The target is the tRNA-binding domain of methionine--tRNA ligase from Haemophilus ducreyi.

Target sequence: DFAKLDLRVAKVIQCEAVPESNKLLKFQLDLGDHQRQVLSGIKAAYSKPEELNGRFVIMVANLAPRKMKFGLSEGMILSAGTGGADLFLLSGDCGIRPGMQVK

Starting minibinder sequence: SEDDEDSAVLKLMRKFRQIPFGAEGGTKKDLKKMKKLYKEILKMLKKTSSPSIIRILNQLKDFQKEDIRELEAYLAEEAANHHQ

Here is the predicted structure of the unmutated complex.
């Protein structure tokens, strides 16, 4: 039973920079049956955040909201790389849909 | 067991998320918590063979390392300003 760690496909509805932050992007994510806001400190790797609109990401979906200076973050988007500009969002193959469980 | 690994990772993630984001207004107590958590992440990386958990742990490790560096710089700058 792996219900404790819930990895999900989410679709980026909108991604925008947080103007008062050098690090934060704000994501509105579609998980199929609901939407979430996630804040992520990946601006160094994704300086044109609007290019992420429509893209699919993988996220940990069963975390309590995190209070951040610029709002609540309702999950954690997964990435690969060593940080800074060397960071790449994880996604999935053609045909994935919002809310699909990752095993 | 691998079932227990999911629970342990979620506990680590909750601890990580309890530390305030950003260096501004941070304290030496916050730095101690960050360094302790960093060591916990490294310990778990040595014990797990799950690719999903390894990926999550490496991401937490890299974020925490960056947070530690930023807080150390903030605290060093704050200390220098008190010597004017």
């Amino acid at each position: 039973d792996f219900a404790k760690l819930d990895l999900r496909v989410a679709k980026v509805i909108q991604c925008e920079a947080v103007p008062e932050s050098n690090k934060l992007l704000k994501f509105q994510l579609d998980l199929g049956d609901h939407q979430r806001q996630v804040l992520s400190g990946i601006k160094a790797a994704y300086s044109k955040p609007e290019e992420l609109n429509g893209r699919f990401v993988i996220m940990v979906a069963n975390l309590a909201p995190r209070k951040m200076k610029f709002g609540l973050s309702e999950g954690m988007i997964l990435s690969a790389g060593t940080g800074g500009a060397d960071l790449f969002l994880l996604s999935g193959d053609c045909g994935i849909r919002p809310g699909m469980q990752v095993k | 067991s691998e079932d227990d690994e999911d629970s342990a990772v979620l506990k680590l993630m909750r601890k990580f998320r309890q530390i305030p984001f950003g260096a501004e207004g941070g304290t030496k107590k916050d730095l101690k918590k960050m360094k302790k958590l960093y060591k916990e992440i490294l310990k778990m990386l040595k014990k797990t063979s799950s690719p999903s958990i390894i990926r999550i742990l490496n991401q937490l490790k890299d974020f925490q390392k960056e947070d530690i560096r930023e807080l150390e710089a903030y605290l060093a700058e704050e200390a220098a300003n008190h010597h004017q």

All structures here are generated by a model, and their binding effects are predicted rather than measured.

## Mutant 1

Q: What do the binder replacements p.Ile19Glu and p.Phe21Asp in a loop, with p.Arg55Tyr in helix 3, do?

A: They are predicted to weaken binding greatly. In the parent sequence, the best design so far, Ile19's backbone hydrogen-bonds to target Arg66, Phe21 lies against target Leu24 and Met68, and Arg55 meets target Leu90. The mutant cannot be placed reliably, though an acid plausibly suits Phe21's hydrophobic partners poorly.

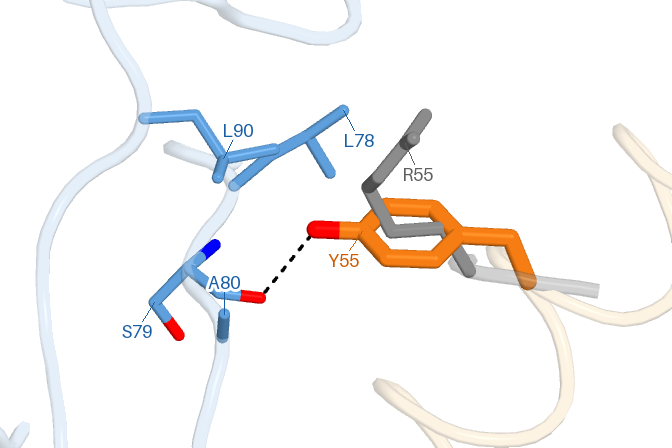
Replacement p.Arg55Tyr, old side chain gray and new orange, with target Leu78, Ser79 and Leu90 in blue. Here and below, any dashes link polar atoms that lie close in one sampled model; only those that persist from model to model count as bonds in the text.

## Mutant 2

Q: How does helix 3 respond to p.Ile56Trp and p.Leu60Trp?

A: The pair is predicted to be strongly deleterious. Binder Ile56 and Leu60 rest on target Leu5 and Met76, respectively. No dependable complex emerges with the tryptophans, perhaps because there is too little room for them.

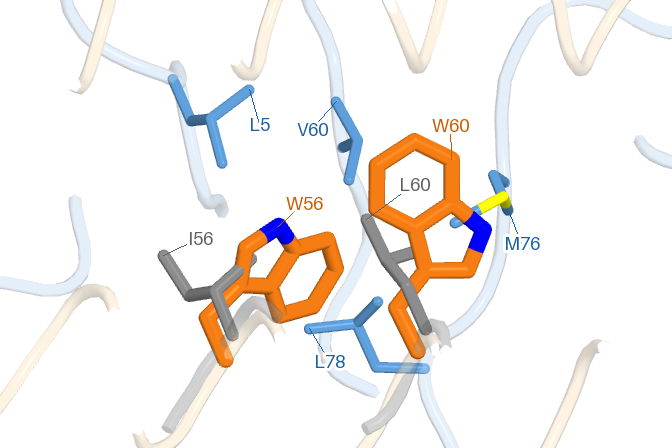
Replacements p.Ile56Trp and p.Leu60Trp near target Leu5 and Met76, with the old binder overlaid on the new pose.

## Mutant 3

Q: What about p.Ser52Leu and p.Glu66Tyr, also in helix 3?

A: They are predicted to be neutral. Binder position 52 stays peripheral, while Tyr66 hydrogen-bonds to target Ser21 and meets Leu24 and Phe70. However, the binder shifts and its Met13 leaves target Val60 and Met76, so gains and losses may cancel.

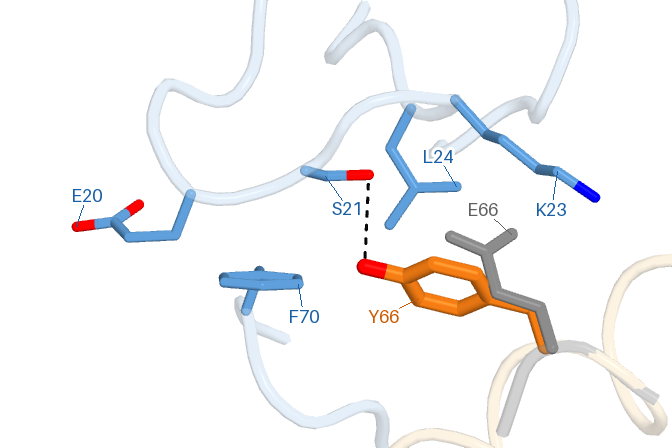
Replacement p.Glu66Tyr near target Ser21, Leu24 and Phe70, with the old binder overlaid on the new pose.

## Mutant 4

Q: What follows from p.Asp6Gln in helix 1 and p.Glu70Asp in helix 3?

A: Predicted binding hardly changes. Gln6 stays against target Lys4 and Leu5, adding a hydrogen bond to the latter's backbone. The shorter Asp70 loses packing against target Lys23 but keeps the salt bridge.

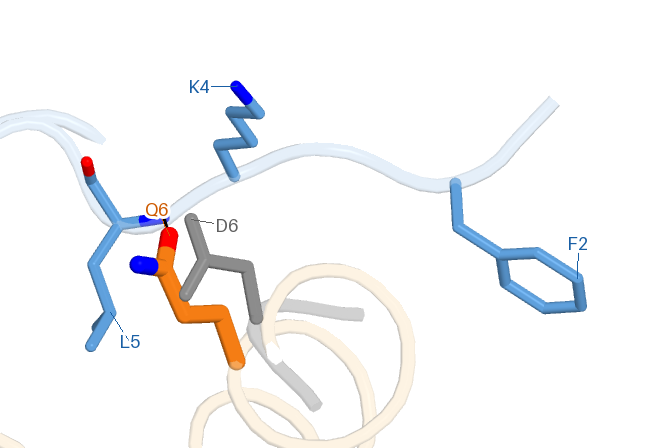
Replacement p.Asp6Gln with target Phe2, Lys4 and Leu5.

## Mutant 5

Q: Do p.Glu2Leu and p.Asp3Gln, at the start of helix 1, matter?

A: They are predicted to weaken binding. Binder Glu2 has no stable partner, and Asp3 only grazes target Asp1, Phe2 and Lys4. The mutant's placement is uncertain, and these sparse contacts do not explain the loss.

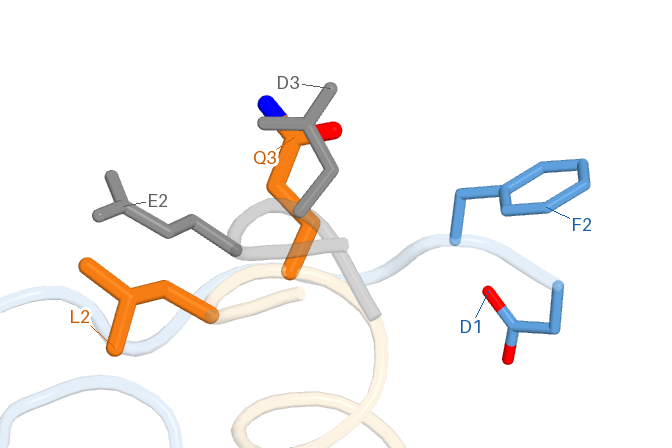
Replacements p.Glu2Leu and p.Asp3Gln with target Asp1 and Phe2.

## Mutant 6

Q: What does p.Phe16Ile do in helix 1?

A: It is predicted to be neutral. Phe16 has no consistent contact, and Ile16 merely brushes target Arg66. Elsewhere, binder Val9 gains target Leu5, while binder Phe21 loses target Leu24 and Met68.

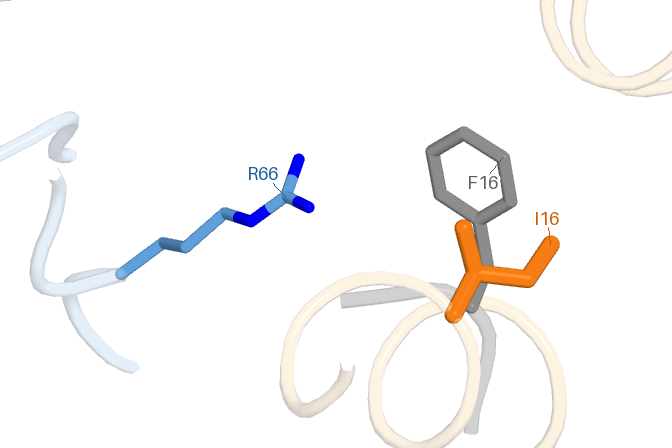
Replacement p.Phe16Ile beside target Arg66.

## Mutant 7

Q: How does helix 1 fare with p.Asp6Leu, p.Met13Val and p.Phe16Trp?

A: This combination is predicted to be deleterious, and its bound arrangement is unresolved. In the parent sequence, Met13 reaches target Val60, Leu63 and Met76. Valine may be too short for that patch, although the other replacements could also be responsible.

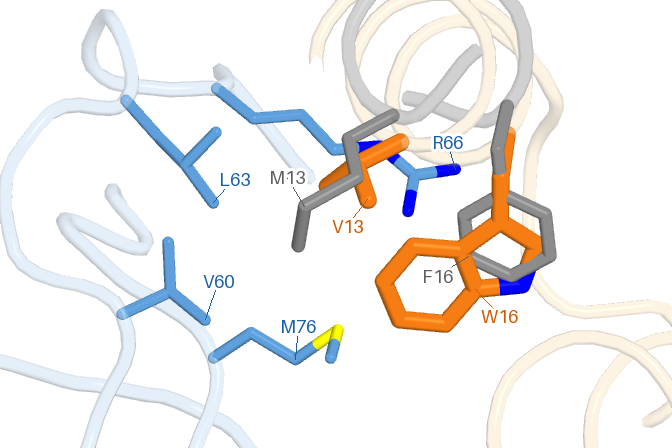
Replacements p.Met13Val and p.Phe16Trp with target Val60, Leu63, Arg66 and Met76.

## Mutant 8

Q: And with p.Asp3Glu, p.Asp6Lys and p.Arg17Gln?

A: Binding is predicted to weaken, with no trustworthy placement. Binder Arg17 hydrogen-bonds to the backbone of target Ala64, Ser73 and Gly75, a network glutamine probably cannot span. Binder Lys6 might also repel target Lys4.

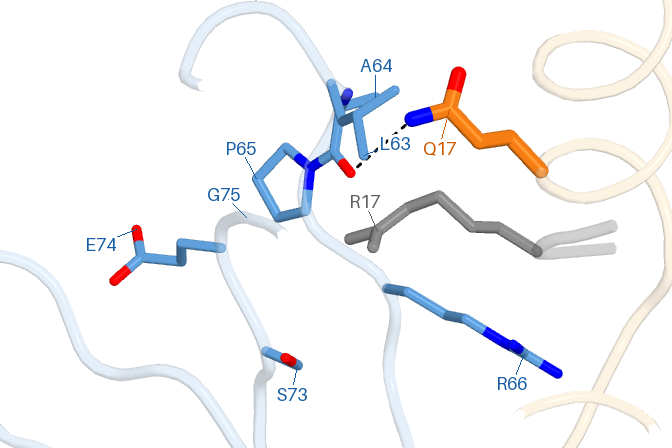
Replacement p.Arg17Gln with target Ala64, Arg66, Ser73 and Gly75.

## Mutant 9

Q: What is the effect of p.Arg14Asn in helix 1?

A: It is predicted to strengthen binding and joins the parent sequence. Arg14 has no lasting contact, whereas Asn14 hydrogen-bonds to the backbone of target Ala64. The short amide may help directly, or through accompanying adjustments such as a backbone hydrogen bond between binder Ser7 and target Ala3.

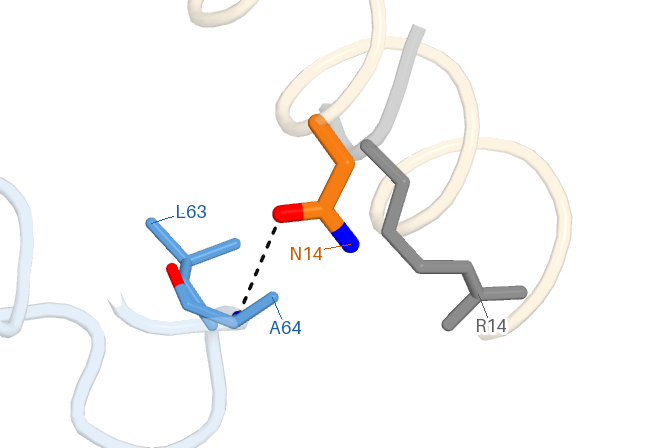
Replacement p.Arg14Asn with target Leu63 and Ala64.

## Mutant 10

Q: What happens with p.Ile56Phe alone in helix 3?

A: A large loss of binding is predicted. Ile56 sits against target Leu5, and with phenylalanine the model finds no convincing fit. Together with mutant 2, this suggests that aromatic rings are too bulky here.

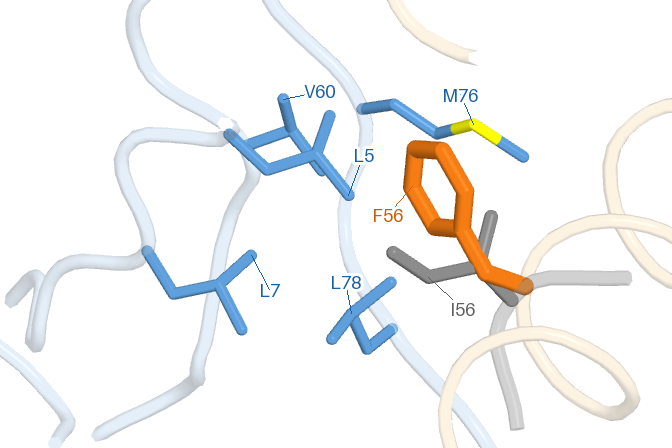
Replacement p.Ile56Phe with target Leu5, Leu7, Met76 and Leu78.

## Mutant 11

Q: How do p.Asp4Ser, p.Asn14Met and p.Arg17Glu in helix 1 compare?

A: They are predicted to be severely deleterious, leaving the new contacts unknown. Met14 cannot reproduce asparagine's hydrogen bond to target Ala64, and Glu17 cannot donate to the target's backbone carbonyls as arginine can. Either loss could contribute.

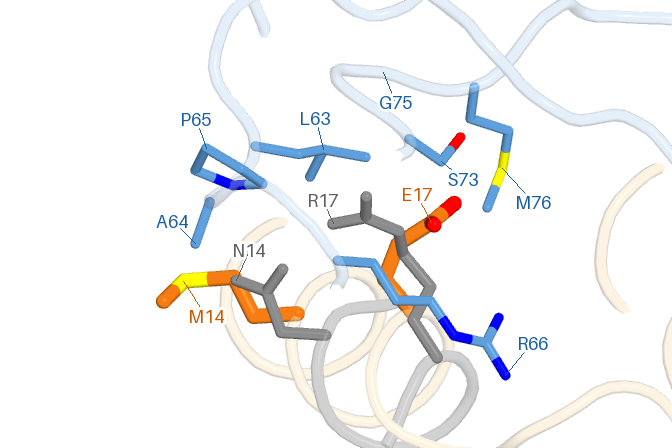
Replacements p.Asn14Met and p.Arg17Glu with target Ala64, Arg66, Ser73 and Gly75.

## Mutant 12

Q: What comes of combining p.Asp6Gln, p.Phe16Ile and p.Arg55Ile?

A: Together they are predicted to strengthen binding greatly, and all are carried forward. The contacts offer little explanation. Gln6 keeps the partners Asp6 has in the parent sequence, Ile16 gives up target Met76, and position 55 still skims target Ser79 and Leu90. Binder Gln59 regains target Met76, but no single replacement can take the credit.

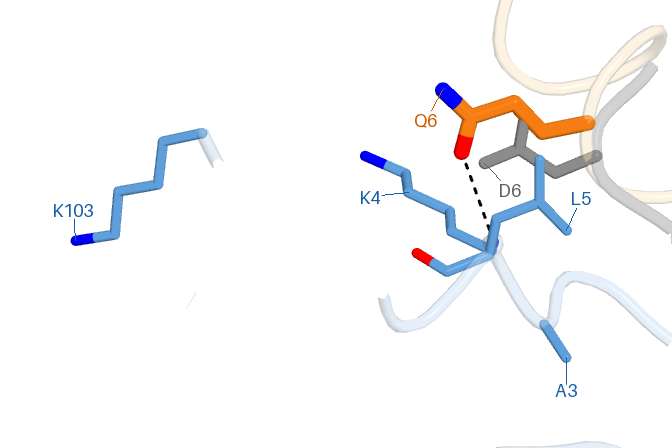
Replacement p.Asp6Gln with target Ala3, Lys4 and Leu5.

## Mutant 13

Q: Does lengthening an acid in helix 1, p.Asp4Glu, make a difference?

A: The predicted effect is neutral. Glu4 reaches target Phe2, but binder Asp3 and Gln6 lose their packing against target Lys4, possibly an even trade.

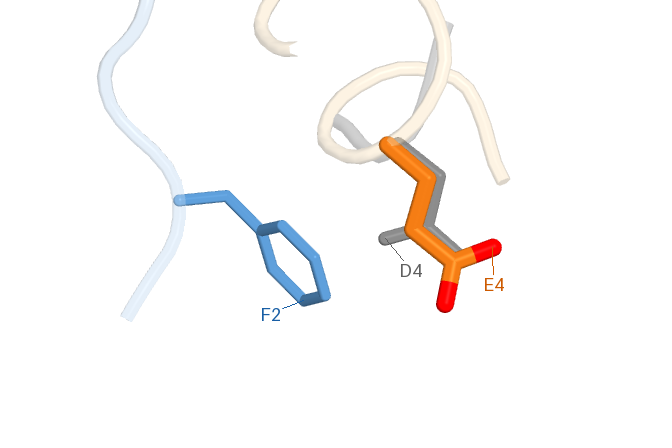
Replacement p.Asp4Glu beside target Phe2.

## Mutant 14

Q: What about p.Gln6Val, with p.Glu24Gln in the loop and p.Gln59Phe in helix 3?

A: They are predicted to weaken binding sharply, and no reliable complex results. Binder Gln59 hydrogen-bonds to the backbone of target Ile77 and Ser79 and to the Ser79 side chain. Phenylalanine cannot do this, a plausible cause that this mutant does not isolate.

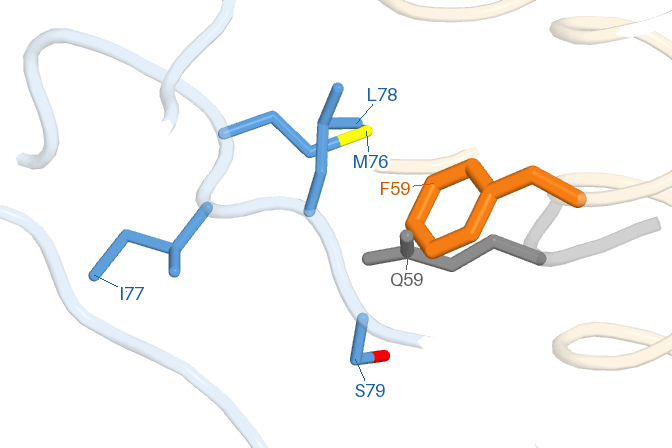
Replacement p.Gln59Phe with target Met76, Ile77, Leu78 and Ser79.

## Mutant 15

Q: How do p.Phe21Pro in the loop and p.Asp62Asn in helix 3 fare?

A: The pair is predicted to be beneficial, and both enter the parent sequence. Pro21 keeps target Arg66 and Met68 while releasing Lys23 and Leu24, and binder Glu24 gains target Met68 and a hydrogen bond to the Lys69 backbone. Binder Asn62 stays on target Thr82 and adds a bond to the Gly81 backbone. Proline's rigidity, asparagine's donor group or both may help.

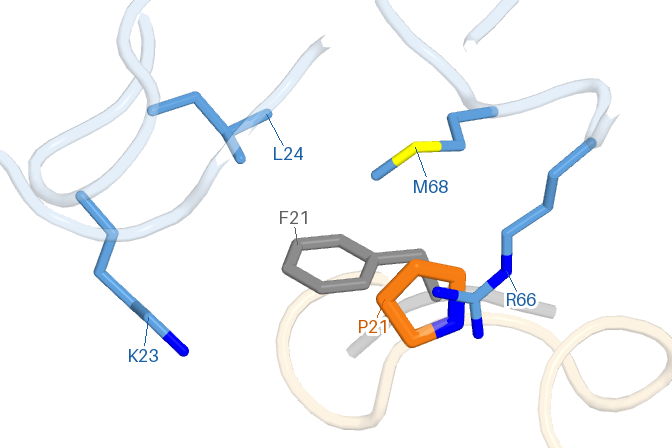
Replacement p.Phe21Pro with target Lys23, Leu24, Arg66 and Met68.

## Mutant 16

Q: What results from p.Gln6Glu, p.Asn14Trp and p.Glu70Tyr?

A: Binding is predicted to stay about the same. Glu6 preserves glutamine's contacts, Trp14 loses the hydrogen bond to target Ala64, and Tyr70 touches target Lys23 without a salt bridge. New contacts from binder Ser7 and Leu10 to target Ala3 and Phe2 may compensate.

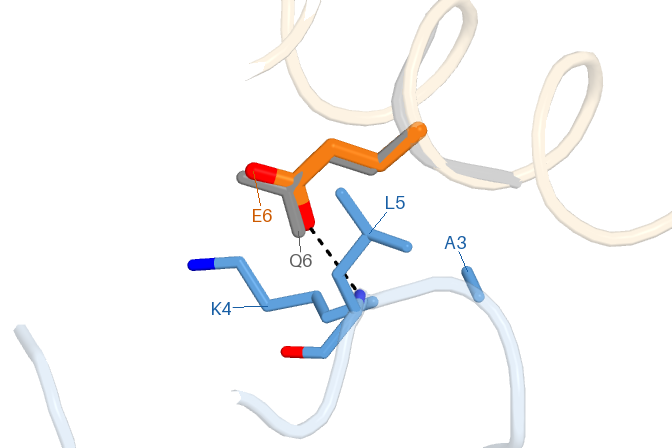
Replacement p.Gln6Glu with target Ala3, Lys4 and Leu5.

## Mutant 17

Q: What do p.Met13Ser and p.Arg17Gln do in helix 1?

A: They are predicted to be deleterious. Ser13 loses target Val60 and Met76 and scarcely reaches Leu63. Binder Gln17 retains target Ala64 and Arg66 but loses Leu63, Ser73 and Gly75. The shorter side chains probably leave this surface underfilled.

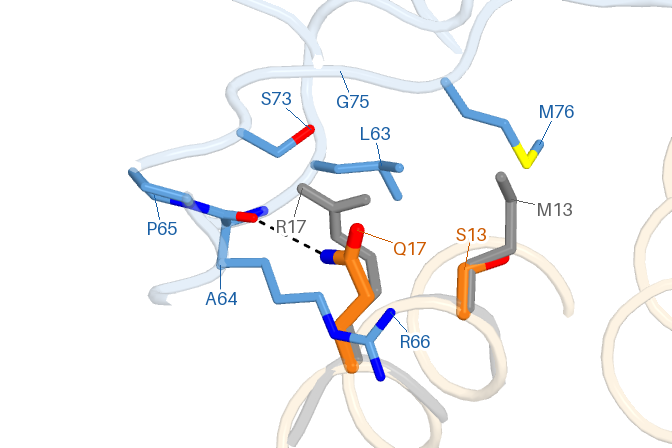
Replacements p.Met13Ser and p.Arg17Gln with target Leu63, Ala64, Ser73, Gly75 and Met76.

## Mutant 18

Q: How does p.Pro21Trp with p.Ile56Val compare?

A: This mutant is predicted to be neutral. Trp21 adds packing against target Lys23 and Leu24, while the smaller binder Val56 only grazes target Leu5 and Leu78. These effects may offset each other, and the parent sequence stays.

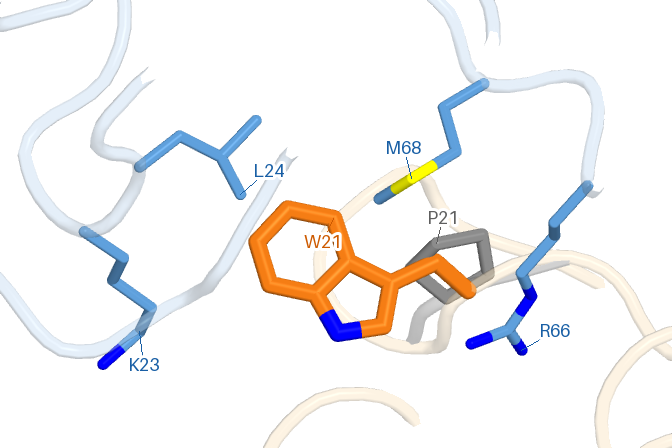
Replacement p.Pro21Trp with target Lys23, Leu24, Arg66 and Met68.

## What the predictions favor

The best design is mutant 15, predicted to bind far more strongly than the start. It carries p.Asp6Gln, p.Arg14Asn, p.Phe16Ile, p.Phe21Pro, p.Arg55Ile and p.Asp62Asn.

Final sequence: SEDDEQSAVLKLMNKIRQIPPGAEGGTKKDLKKMKKLYKEILKMLKKTSSPSIIIILNQLKNFQKEDIRELEAYLAEEAANHHQ

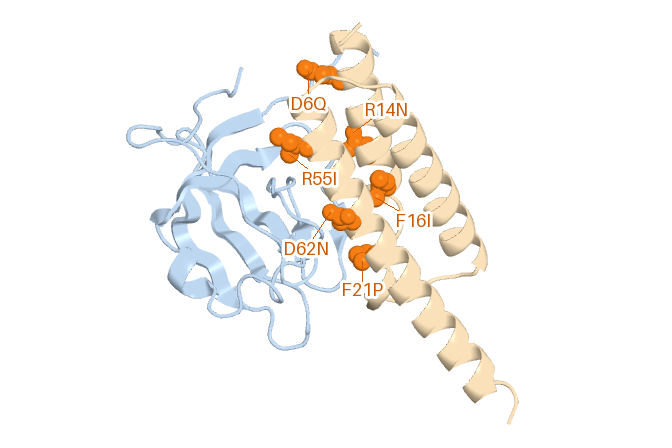
The final complex, target pale blue and binder pale orange, with side chains that differ from the start as orange spheres.

The predictions favor hydrophobic side chains of matching size over target Leu5, Val60, Leu63, Met76, Leu78 and Leu87. The binder supplies Leu10, a long Met13, an aliphatic Ile56, Leu60 and Phe63.

They also favor hydrogen bonds to the target's exposed backbone. Binder Arg17 reaches target Ala64, Ser73 and Gly75, and binder Gln59 reaches target Ile77 and Ser79. Amides at binder positions 6, 14 and 62 add similar bonds, though those at 6 and 14 appear replaceable. At the edges, binder position 21 accepts proline or an aromatic ring against target Met68, and binder Glu66 and Glu70 pair with target Lys23, although the Glu70 salt bridge seems dispensable.

The clearest thing to avoid is an aromatic ring at binder position 56. Shortening Met13, replacing Arg17 or Gln59, putting acids at 19 and 21, and removing the acids at 2 and 3 also accompany weaker predicted binding, though each is seen only in mutants with several replacements.